# Fitting a minibinder to a sand fly glutamine amidohydrolase

The surface in question belonged to protein N-terminal glutamine amidohydrolase from Phlebotominae, the sand flies. It offered an exposed strand edge, with aromatic and charged side chains to one side and a hydrophobic patch to the other.

The target sequence: MTQDFILFPKIGECSYVSCYCEENVWKLCEQVKKNNPGELPKCYSVFVSNAGRTVPLWRQKAGRGDDKVVIWDYHVFFMHCVGPNRCLVYDLDTTLPFPTYFHKYVTETFRSDLALRPEHH

The starting minibinder, 85 residues long: MNPDLSPAASEQRFRRAIERYREAGYEVHVPELDDDGNARLIIVFVRLDPRDPDPYGPRFEAPDGSVYDARGRYLGDASRVRRLR

Predicted structure:
């Protein structure tokens, strides 16, 4: 039996307004403060951008084509670290599961390890 | 996230959104930015309870086992990094 605590078990119970990821994530933070304050030390709001404010993200609901790629000025997602290498991402804009483990989320969403070069064989 | 705003407006929205967390008393970690191109990511971790003593924050572990910090710097193989905890 897993020991991962799921902060938001039903995505439909989360506040969501399309294109307002920072407000959507802010509301998730407030929900933890009210409902699970003991978990708050393990929680993060994560902002991702670049110098040009043109961040490519894959696996996006708003994306098109096989890769579902969108260019955002920045993106915000919620993360709950249930252990040192066990961080759960809650991203309301992704086509990935809600939640998704951090390493899979990063690999699938950012392809941001371009310095690592994703291997497409 | 605002696909229809100008770069200047997007920058102001980004900074304001982060500052909202600071004003609420959250701990904001803005890593040093790499300026060698537009492909690099800027990742800002906002700790929702600053009493956590974790000095390293979240880490990126690639599928091949390589581990990176919030700034994208290589920390080593996941097996080695785990033993240092």
């Amino acid at each position: 039996m897993t020991q991962d605590f799921i902060l938001f078990p039903k995505i439909g119970e989360c506040s969501y307004v399309s294109c307002y990821c920072e407000e959507n994530v802010w509301k998730l933070c407030e929900q933890v403060k009210k409902n699970n304050p003991g978990e708050l030390p393990k929680c993060y709001s994560v902002f991702v951008s670049n110098a040009g404010r043109t961040v490519p993200l894959w696996r996006q609901k708003a994306g098109r084509g096989d890769d579902k790629v969108v260019i955002w000025d920045y993106h915000v997602f919620f993360m709950h670290c249930v252990g040192p290498n066990r961080c759960l991402v809650y991203d309301l804009d992704t086509t990935l599961p809600f939640p998704t483990y951090f390493h899979k989320y990063v690999t699938e969403t950012f392809r941001s390890d371009l310095a690592l070069r994703p291997e497409h064989h | 996230m605002n696909p229809d705003l100008s770069p200047a407006a997007s920058e102001q929205r980004f900074r304001r959104a982060i500052e909202r967390y600071r004003e609420a008393g959250y701990e904001v970690h803005v890593p040093e930015l790499d300026d060698d191109g537009n492909a690099r990511l800027i990742i800002v971790f906002v700790r929702l309870d600053p009493r956590d003593p974790d000095p390293y924050g979240p880490r990126f572990e690639a599928p091949d086992g390589s581990v990176y910090d919030a700034r994208g710097r290589y920390l080593g193989d996941a097996s080695r990094v785990r033993r240092l905890r």

Every structure and every effect on binding described here was computed, and none was measured.

In the starting model, binder residues Ile42, Val44, Val46 and Leu48 paired backbone to backbone with the strand edge. The binder's first helix lay over target Trp26 and Phe47, flanked by salt bridges, while its Phe60 reached the hydrophobic patch at target Phe102 and Val106.

Each step was made on the parent, meaning the best design so far, and judged against it. Substitutions were carried forward only when the step improved on that parent. Target residues are labelled as such throughout, and all others are the binder's.

## 1. Ala62Leu

For this binder, Ala62Leu helped predicted binding greatly. Alanine, on the second strand, had only grazed target Leu116. Leucine rested against target Phe110, and nearby Phe60 gained contact with target Phe77. The longer hydrophobic side chain probably filled space that a methyl group had left open. This design became the parent.

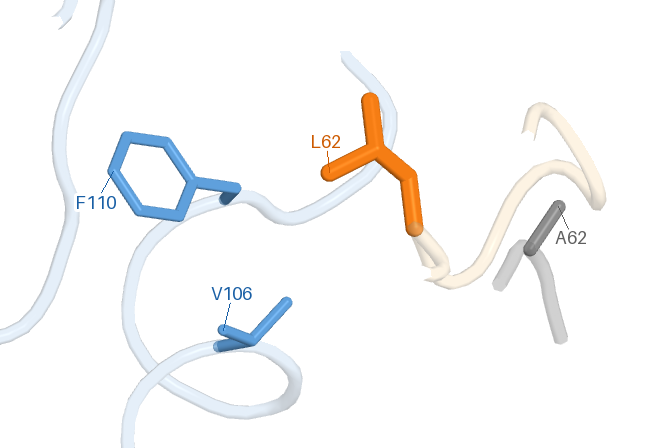
Ala62Leu beside target Val106 and Phe110, with the old side chain in gray, the new one in orange and target residues in blue. Only one of the repeated predictions is pictured each time, with dashes for its possible hydrogen bonds; the discussion ignores those that don't recur across predictions.

## 2. Met1Pro and Ile42Arg

Met1Pro with Ile42Arg yielded a binder predicted to grip the target far less firmly than the parent. The N-terminal proline kept contact with target Trp72 and added target Cys19 and Cys21. Arg42 preserved the strand pairing but brought a positive charge close to target Arg53, making repulsion a plausible cause.

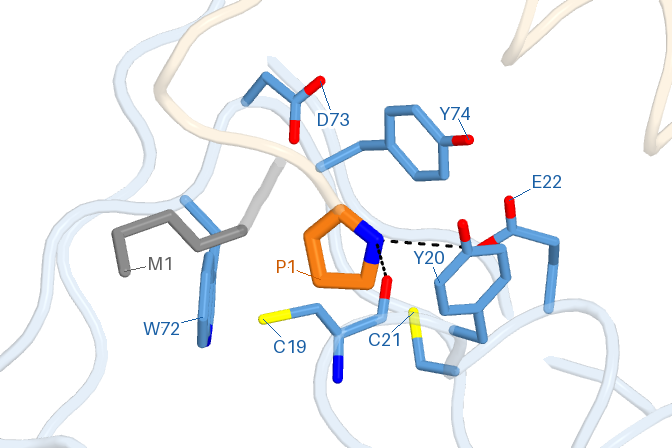
Met1Pro among target Cys19, Cys21, Trp72 and their neighbours.

## 3. Arg20Tyr, Arg40Phe, Leu48Phe and Tyr56Ile

What Arg20Tyr, Arg40Phe, Leu48Phe and Tyr56Ile did to modelled binding was weaken it sharply. Position 20 lost its salt bridge to target Glu23, and position 40 its hydrogen bond to the backbone of target Arg111. Phe48 occupied leucine's pocket but lacked the backbone bond to target Cys43, while Ile56 fell short of target Val82. No single loss could take the blame.

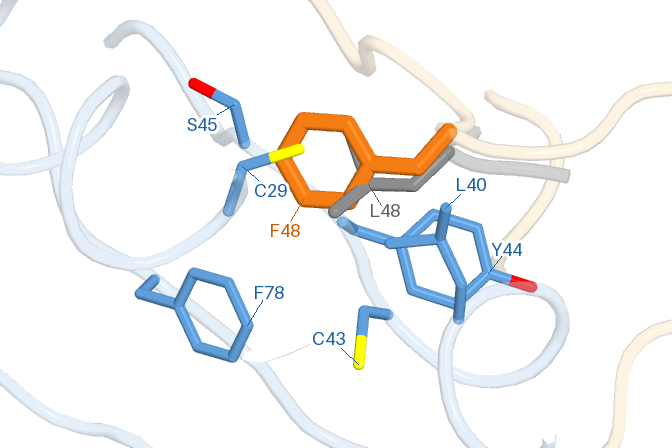
Leu48Phe amid target Cys29, Leu40, Cys43, Tyr44, Ser45 and Phe78.

## 4. Pro3Leu

The thing to know about Pro3Leu was that it weakened the predicted interaction. Proline, in the N-terminal loop, had made no lasting contact, and leucine only brushed target Cys19. Far away, Phe60 and Leu62 both lost target Phe110. The local contacts did not explain that distant change.

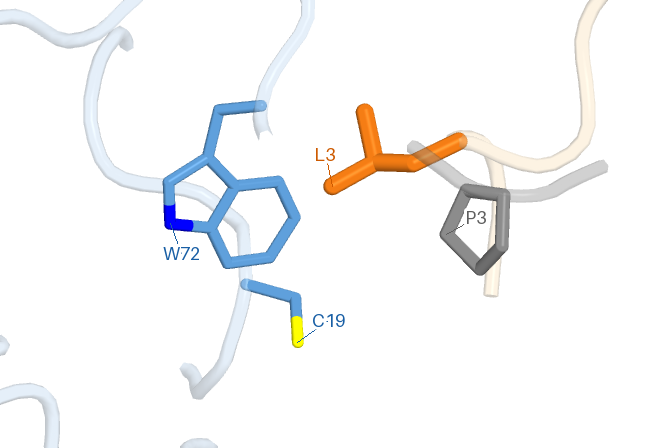
Pro3Leu with target Cys19 and Trp72.

## 5. Arg20Lys, Pro58Ala, Arg59Lys and Glu61Asp

Together, Arg20Lys, Pro58Ala, Arg59Lys and Glu61Asp hindered computed binding. Lys20 kept the salt bridge to target Glu23, and positions 59 and 61 had been marginal anyway. The clearest change was at loop position 58, where proline had touched target Met79, Cys87 and Phe102. Alanine, perhaps too short, made no steady contact.

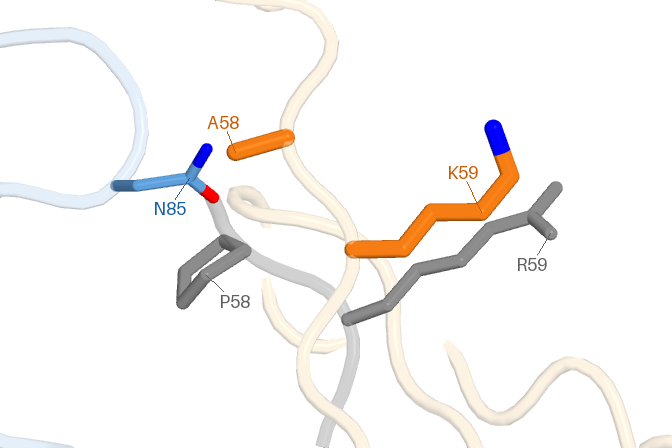
Pro58Ala and Arg59Lys with target Asn85.

## 6. Arg13His and Arg47Asn

Arg13His with Arg47Asn gave a binder expected to hold the target much less firmly than the parent. On the helix, His13 hydrogen-bonded to target Glu22 and Tyr74, but the salt bridge to that glutamate was gone. Asn47 still lay against target Tyr44. A mostly neutral histidine may have suited the acidic surroundings poorly, although the loop at positions 56 and 58 also lost contacts.

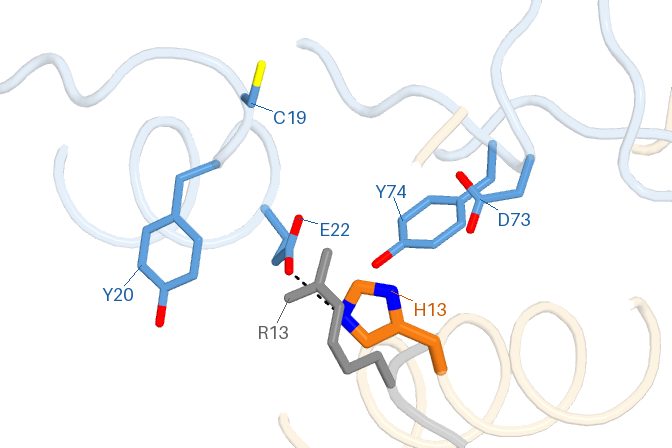
Arg13His near target Glu22, Asp73 and Tyr74.

## 7. Arg47Met and Tyr56Trp

The effect of Arg47Met and Tyr56Trp on predicted binding was to weaken it. Methionine kept the contact with target Tyr44. Tyr56 had stretched along target Val82, Gly83 and Pro84, whereas tryptophan met only the proline. The larger ring possibly fitted this turn less well, though it was not tested alone.

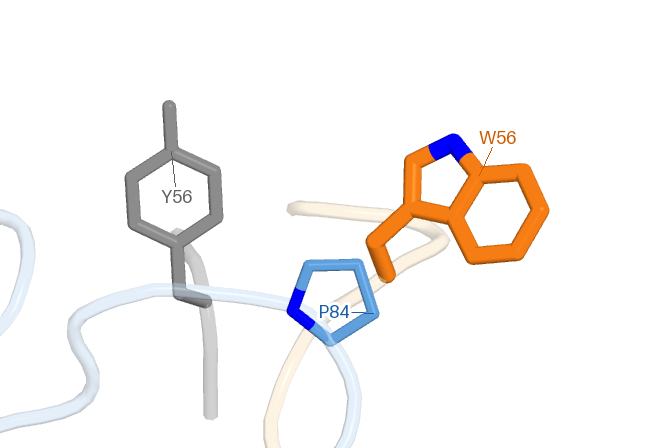
Tyr56Trp beside target Pro84.

## 8. Met1Pro

On its own, Met1Pro left the modelled interaction about where it was. Proline again added target Cys19 and Cys21 to the contact with target Trp72, to no evident benefit, so the parent stayed. This pointed to Ile42Arg as the likely source of the damage in step 2.

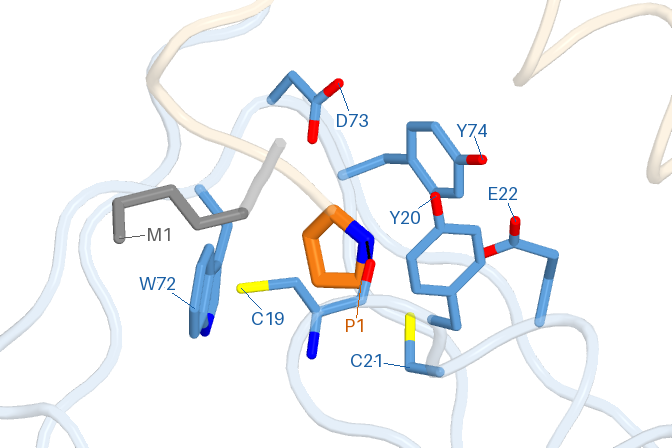
Met1Pro with target Cys19 to Glu22 and Trp72 to Tyr74.

## 9. Met1Pro, Asp52Glu, Pro58Gln and Ala70Ser

For this binder, Met1Pro, Asp52Glu, Pro58Gln and Ala70Ser helped predicted binding. Gln58 traded proline's hydrophobic contacts for one with target Cys81 and hydrogen bonds to the backbone of target Gly83 and Asn85, a natural role for an amide beside a turn. The longer Glu52 settled against target Pro41, and Ser70 just reached target Tyr44. Position 1 lost target Trp72. All four were carried forward, with their separate contributions unresolved.

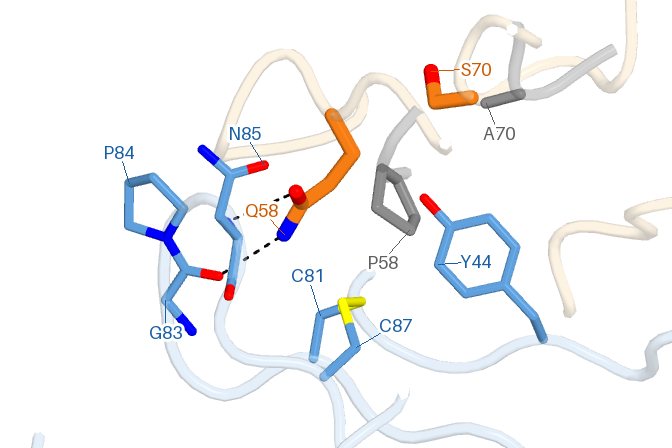
Pro58Gln and Ala70Ser with target Tyr44, Cys81, Gly83, Pro84, Asn85 and Cys87.

## 10. Asn38Pro and Asp54Asn

Asn38Pro with Asp54Asn yielded a binder predicted to grip more firmly than its parent. Asp54 had hardly met target Tyr44, but asparagine hydrogen-bonded to it. Pro38 gave up a hydrogen bond to the backbone of target Gly52 and most of the contact with target Asn50. The new bond, or a loop stiffened by proline, may have outweighed those losses. Both substitutions were kept.

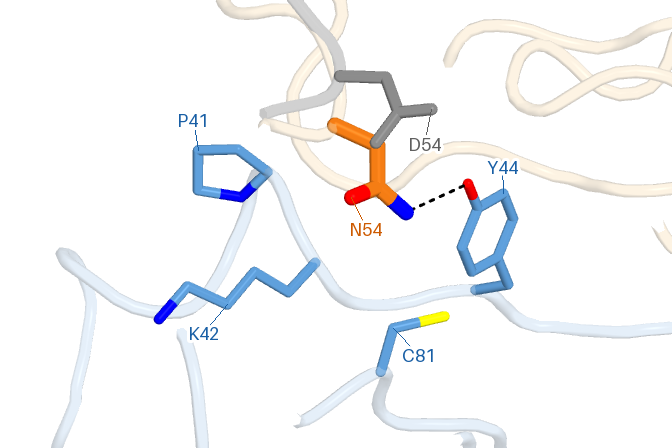
Asp54Asn near target Pro41, Lys42, Tyr44 and Cys81.

## 11. Glu11Arg, Arg40Lys, Glu52Gln and Glu61Arg

What Glu11Arg, Arg40Lys, Glu52Gln and Glu61Arg did to computed binding was weaken it severely. Glu11, on the helix, had formed a salt bridge with target Arg53, and now two arginines lay together. The other three positions kept their contacts, so this charge reversal was the leading suspect.

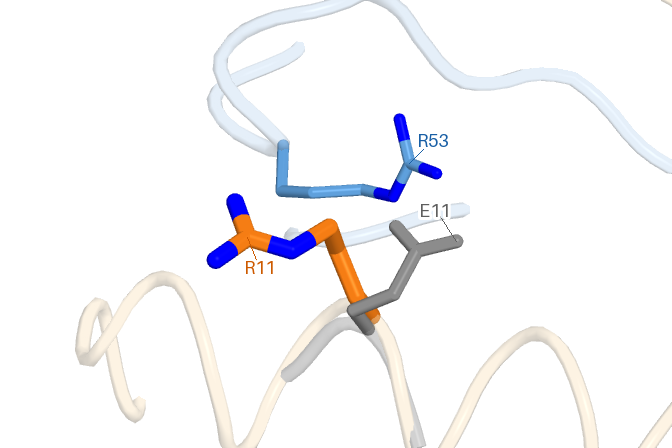
Glu11Arg beside target Arg53.

## 12. Pro63Val

The point about Pro63Val was that it greatly weakened the predicted interaction. Proline, just after the second strand, had touched target Val106, and valine added target Thr107 and Phe110. Those contacts did not explain the result. Proline's ring may have held the loop in a useful shape.

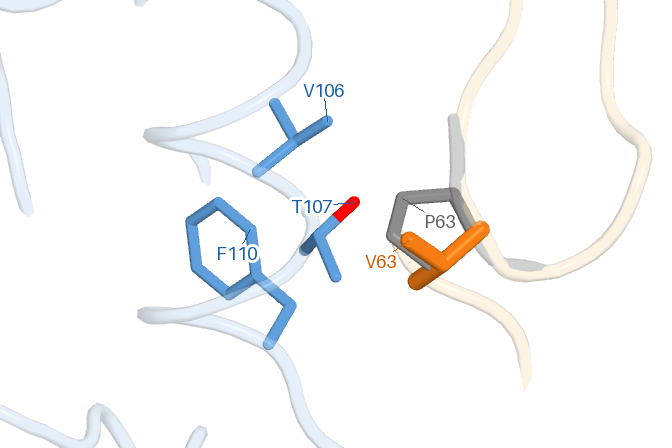
Pro63Val with target Val106, Thr107 and Phe110.

## 13. Pro55Ala

Pro55Ala hindered binding in the model. The proline ring had leaned on target Lys42, while alanine found no steady partner. Losing that contact, some of the loop's rigidity, or both could have accounted for the decline.

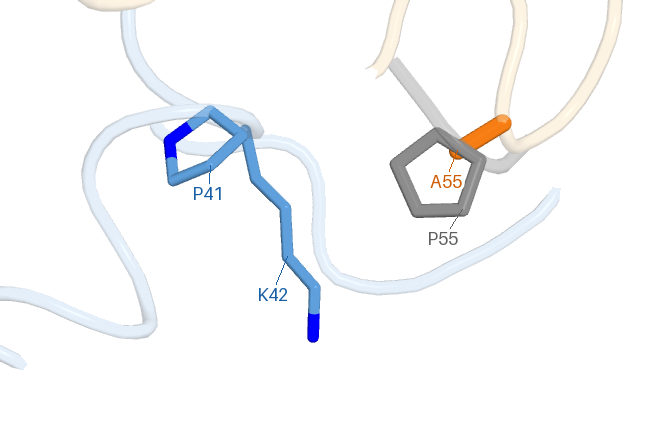
Pro55Ala near target Pro41 and Lys42.

## 14. Arg13His and Leu41Tyr

Arg13His with Leu41Tyr produced a binder expected to grip far less firmly than the parent. Tyr41, just before the first strand, kept target Phe110, added target Val48 and Val55, and hydrogen-bonded to the backbone of target Pro56. His13 hydrogen-bonded to target Glu22 but forfeited a salt bridge, this time to target Asp73. The echo of step 6 suggested that the charge mattered, though histidine was never tried alone.

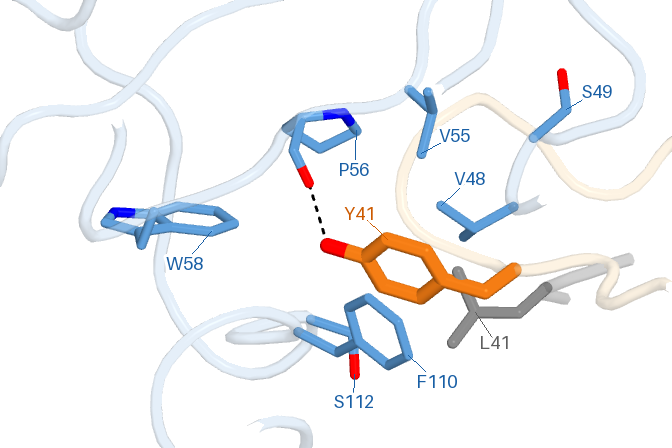
Leu41Tyr among target Val48, Val55, Pro56, Phe110 and nearby residues.

## 15. Leu41Pro

What Leu41Pro did to predicted binding was weaken it substantially. Leucine had rested on target Phe110, whereas proline only skimmed target Val48, Ser49 and Asn50. Proline probably lacked the reach, and it may also have constrained the entry to the pairing strand.

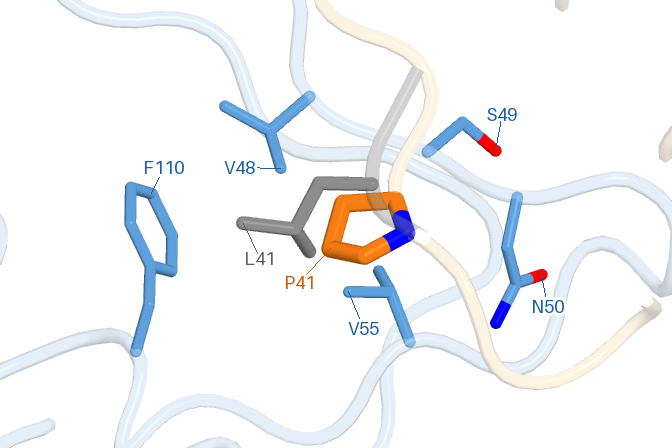
Leu41Pro with target Val48, Ser49, Asn50, Val55 and Phe110.

## 16. Glu11Phe, Tyr26Ala, Tyr56Asp and Glu61Gly

Taken together, Glu11Phe, Tyr26Ala, Tyr56Asp and Glu61Gly weakened the computed interaction. Phe11 touched target Arg53 but could not form a salt bridge. Ala26 lost target Trp26 and Lys33, and Asp56 lost the whole stretch from target Cys81 to Pro84, along with target Lys42. Position 61 remained peripheral. The missing charge pair or either missing ring could have contributed.

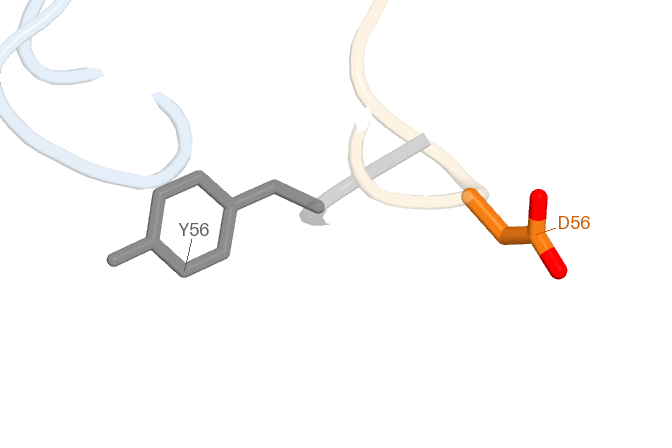
Tyr56Asp, with no target residue near enough to be drawn.

## 17. Glu11Met, Phe14Ala, Ala17Leu and Glu61Gln

For this binder, Glu11Met, Phe14Ala, Ala17Leu and Glu61Gln badly hindered predicted binding. Phe14 had spanned target Phe47, Ser49, Arg53 and Tyr74, and alanine kept only the tyrosine. Met11 lost the salt bridge, Leu17 left target Phe47 for target Glu22 and Tyr74, and Gln61 made no steady contact. The binder shifted on the target, perhaps because bulk had been redistributed along its helix face.

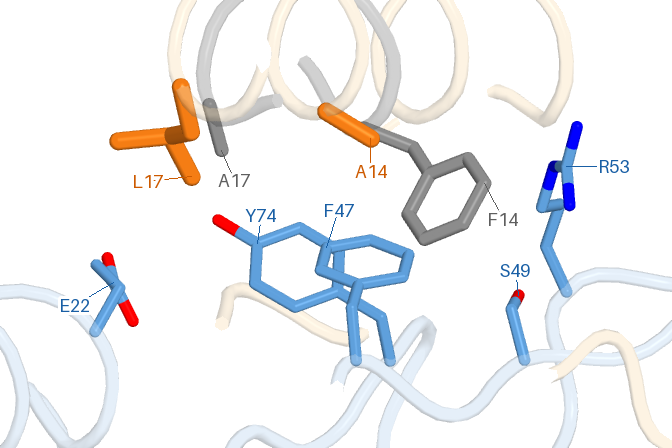
Phe14Ala and Ala17Leu with target Glu22, Phe47, Ser49, Arg53 and Tyr74.

## 18. Ser70Phe

Ser70Phe yielded a binder modelled to grip much less firmly than the parent. This loop position lost its backbone hydrogen bond to target Tyr44, and the new ring lay on target Met79, Cys87 and Phe102. Phe60 already used that patch, so crowding was a possible cause. Farther off, Ala24, Tyr26 and Ile43 also lost contacts.

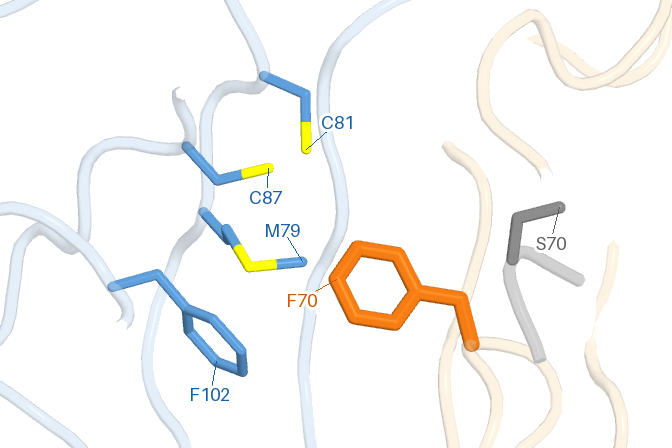
Ser70Phe with target Met79, Cys81, Cys87 and Phe102.

## What this target wanted from a binder

The best design overall came from step 10 and was predicted to bind far better than the start. It carried Met1Pro, Asn38Pro, Asp52Glu, Asp54Asn, Pro58Gln, Ala62Leu and Ala70Ser.

Its sequence: PNPDLSPAASEQRFRRAIERYREAGYEVHVPELDDDGPARLIIVFVRLDPREPNPYGQRFELPDGSVYDSRGRYLGDASRVRRLR

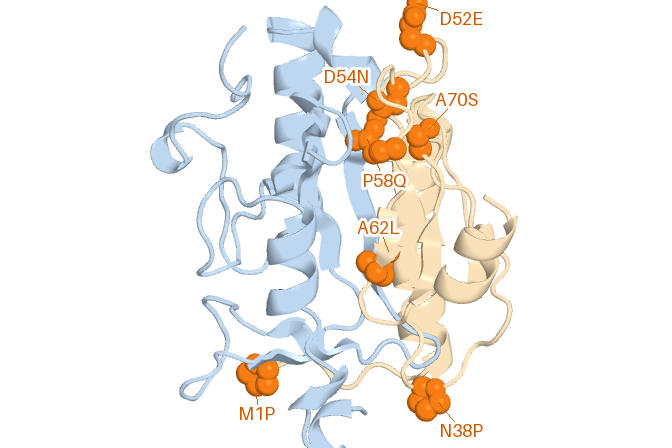
The final complex, with the target in pale blue, the binder in pale orange and side chains that differ from the start as orange spheres.

The modelled interface rested on a binder strand paired with target Cys43 to Ser49 and ending with Leu48 in a hydrophobic pocket. Beside it, the helix covered target Phe47 and Trp26 with aromatic Phe14 and Tyr21 and a small Ala17. Around that core, the predictions favored complementary charges: glutamate at 11 for target Arg53, arginine at 13 for target Glu22 or Asp73, and a positive residue at 20 for target Glu23. These preferences were inferred mostly from combined substitutions.

Across the strand, the predictions favored leucine at 62, the only improvement traced to a single substitution. They also favored a leucine at 41 reaching target Phe110, prolines at 55 and 63, and a small residue at 70, leaving the hydrophobic patch to Phe60. The best design kept Tyr56 along the turn at target Pro84, with amide side chains at 54 and 58 near target Tyr44 and Cys81.

The predictions argued against positive charge near target Arg53, histidine at 13, stripping aromatic rings from the interface, and bulk at 70. Touching more of the target was no guarantee of better predicted binding, as valine at 63 showed.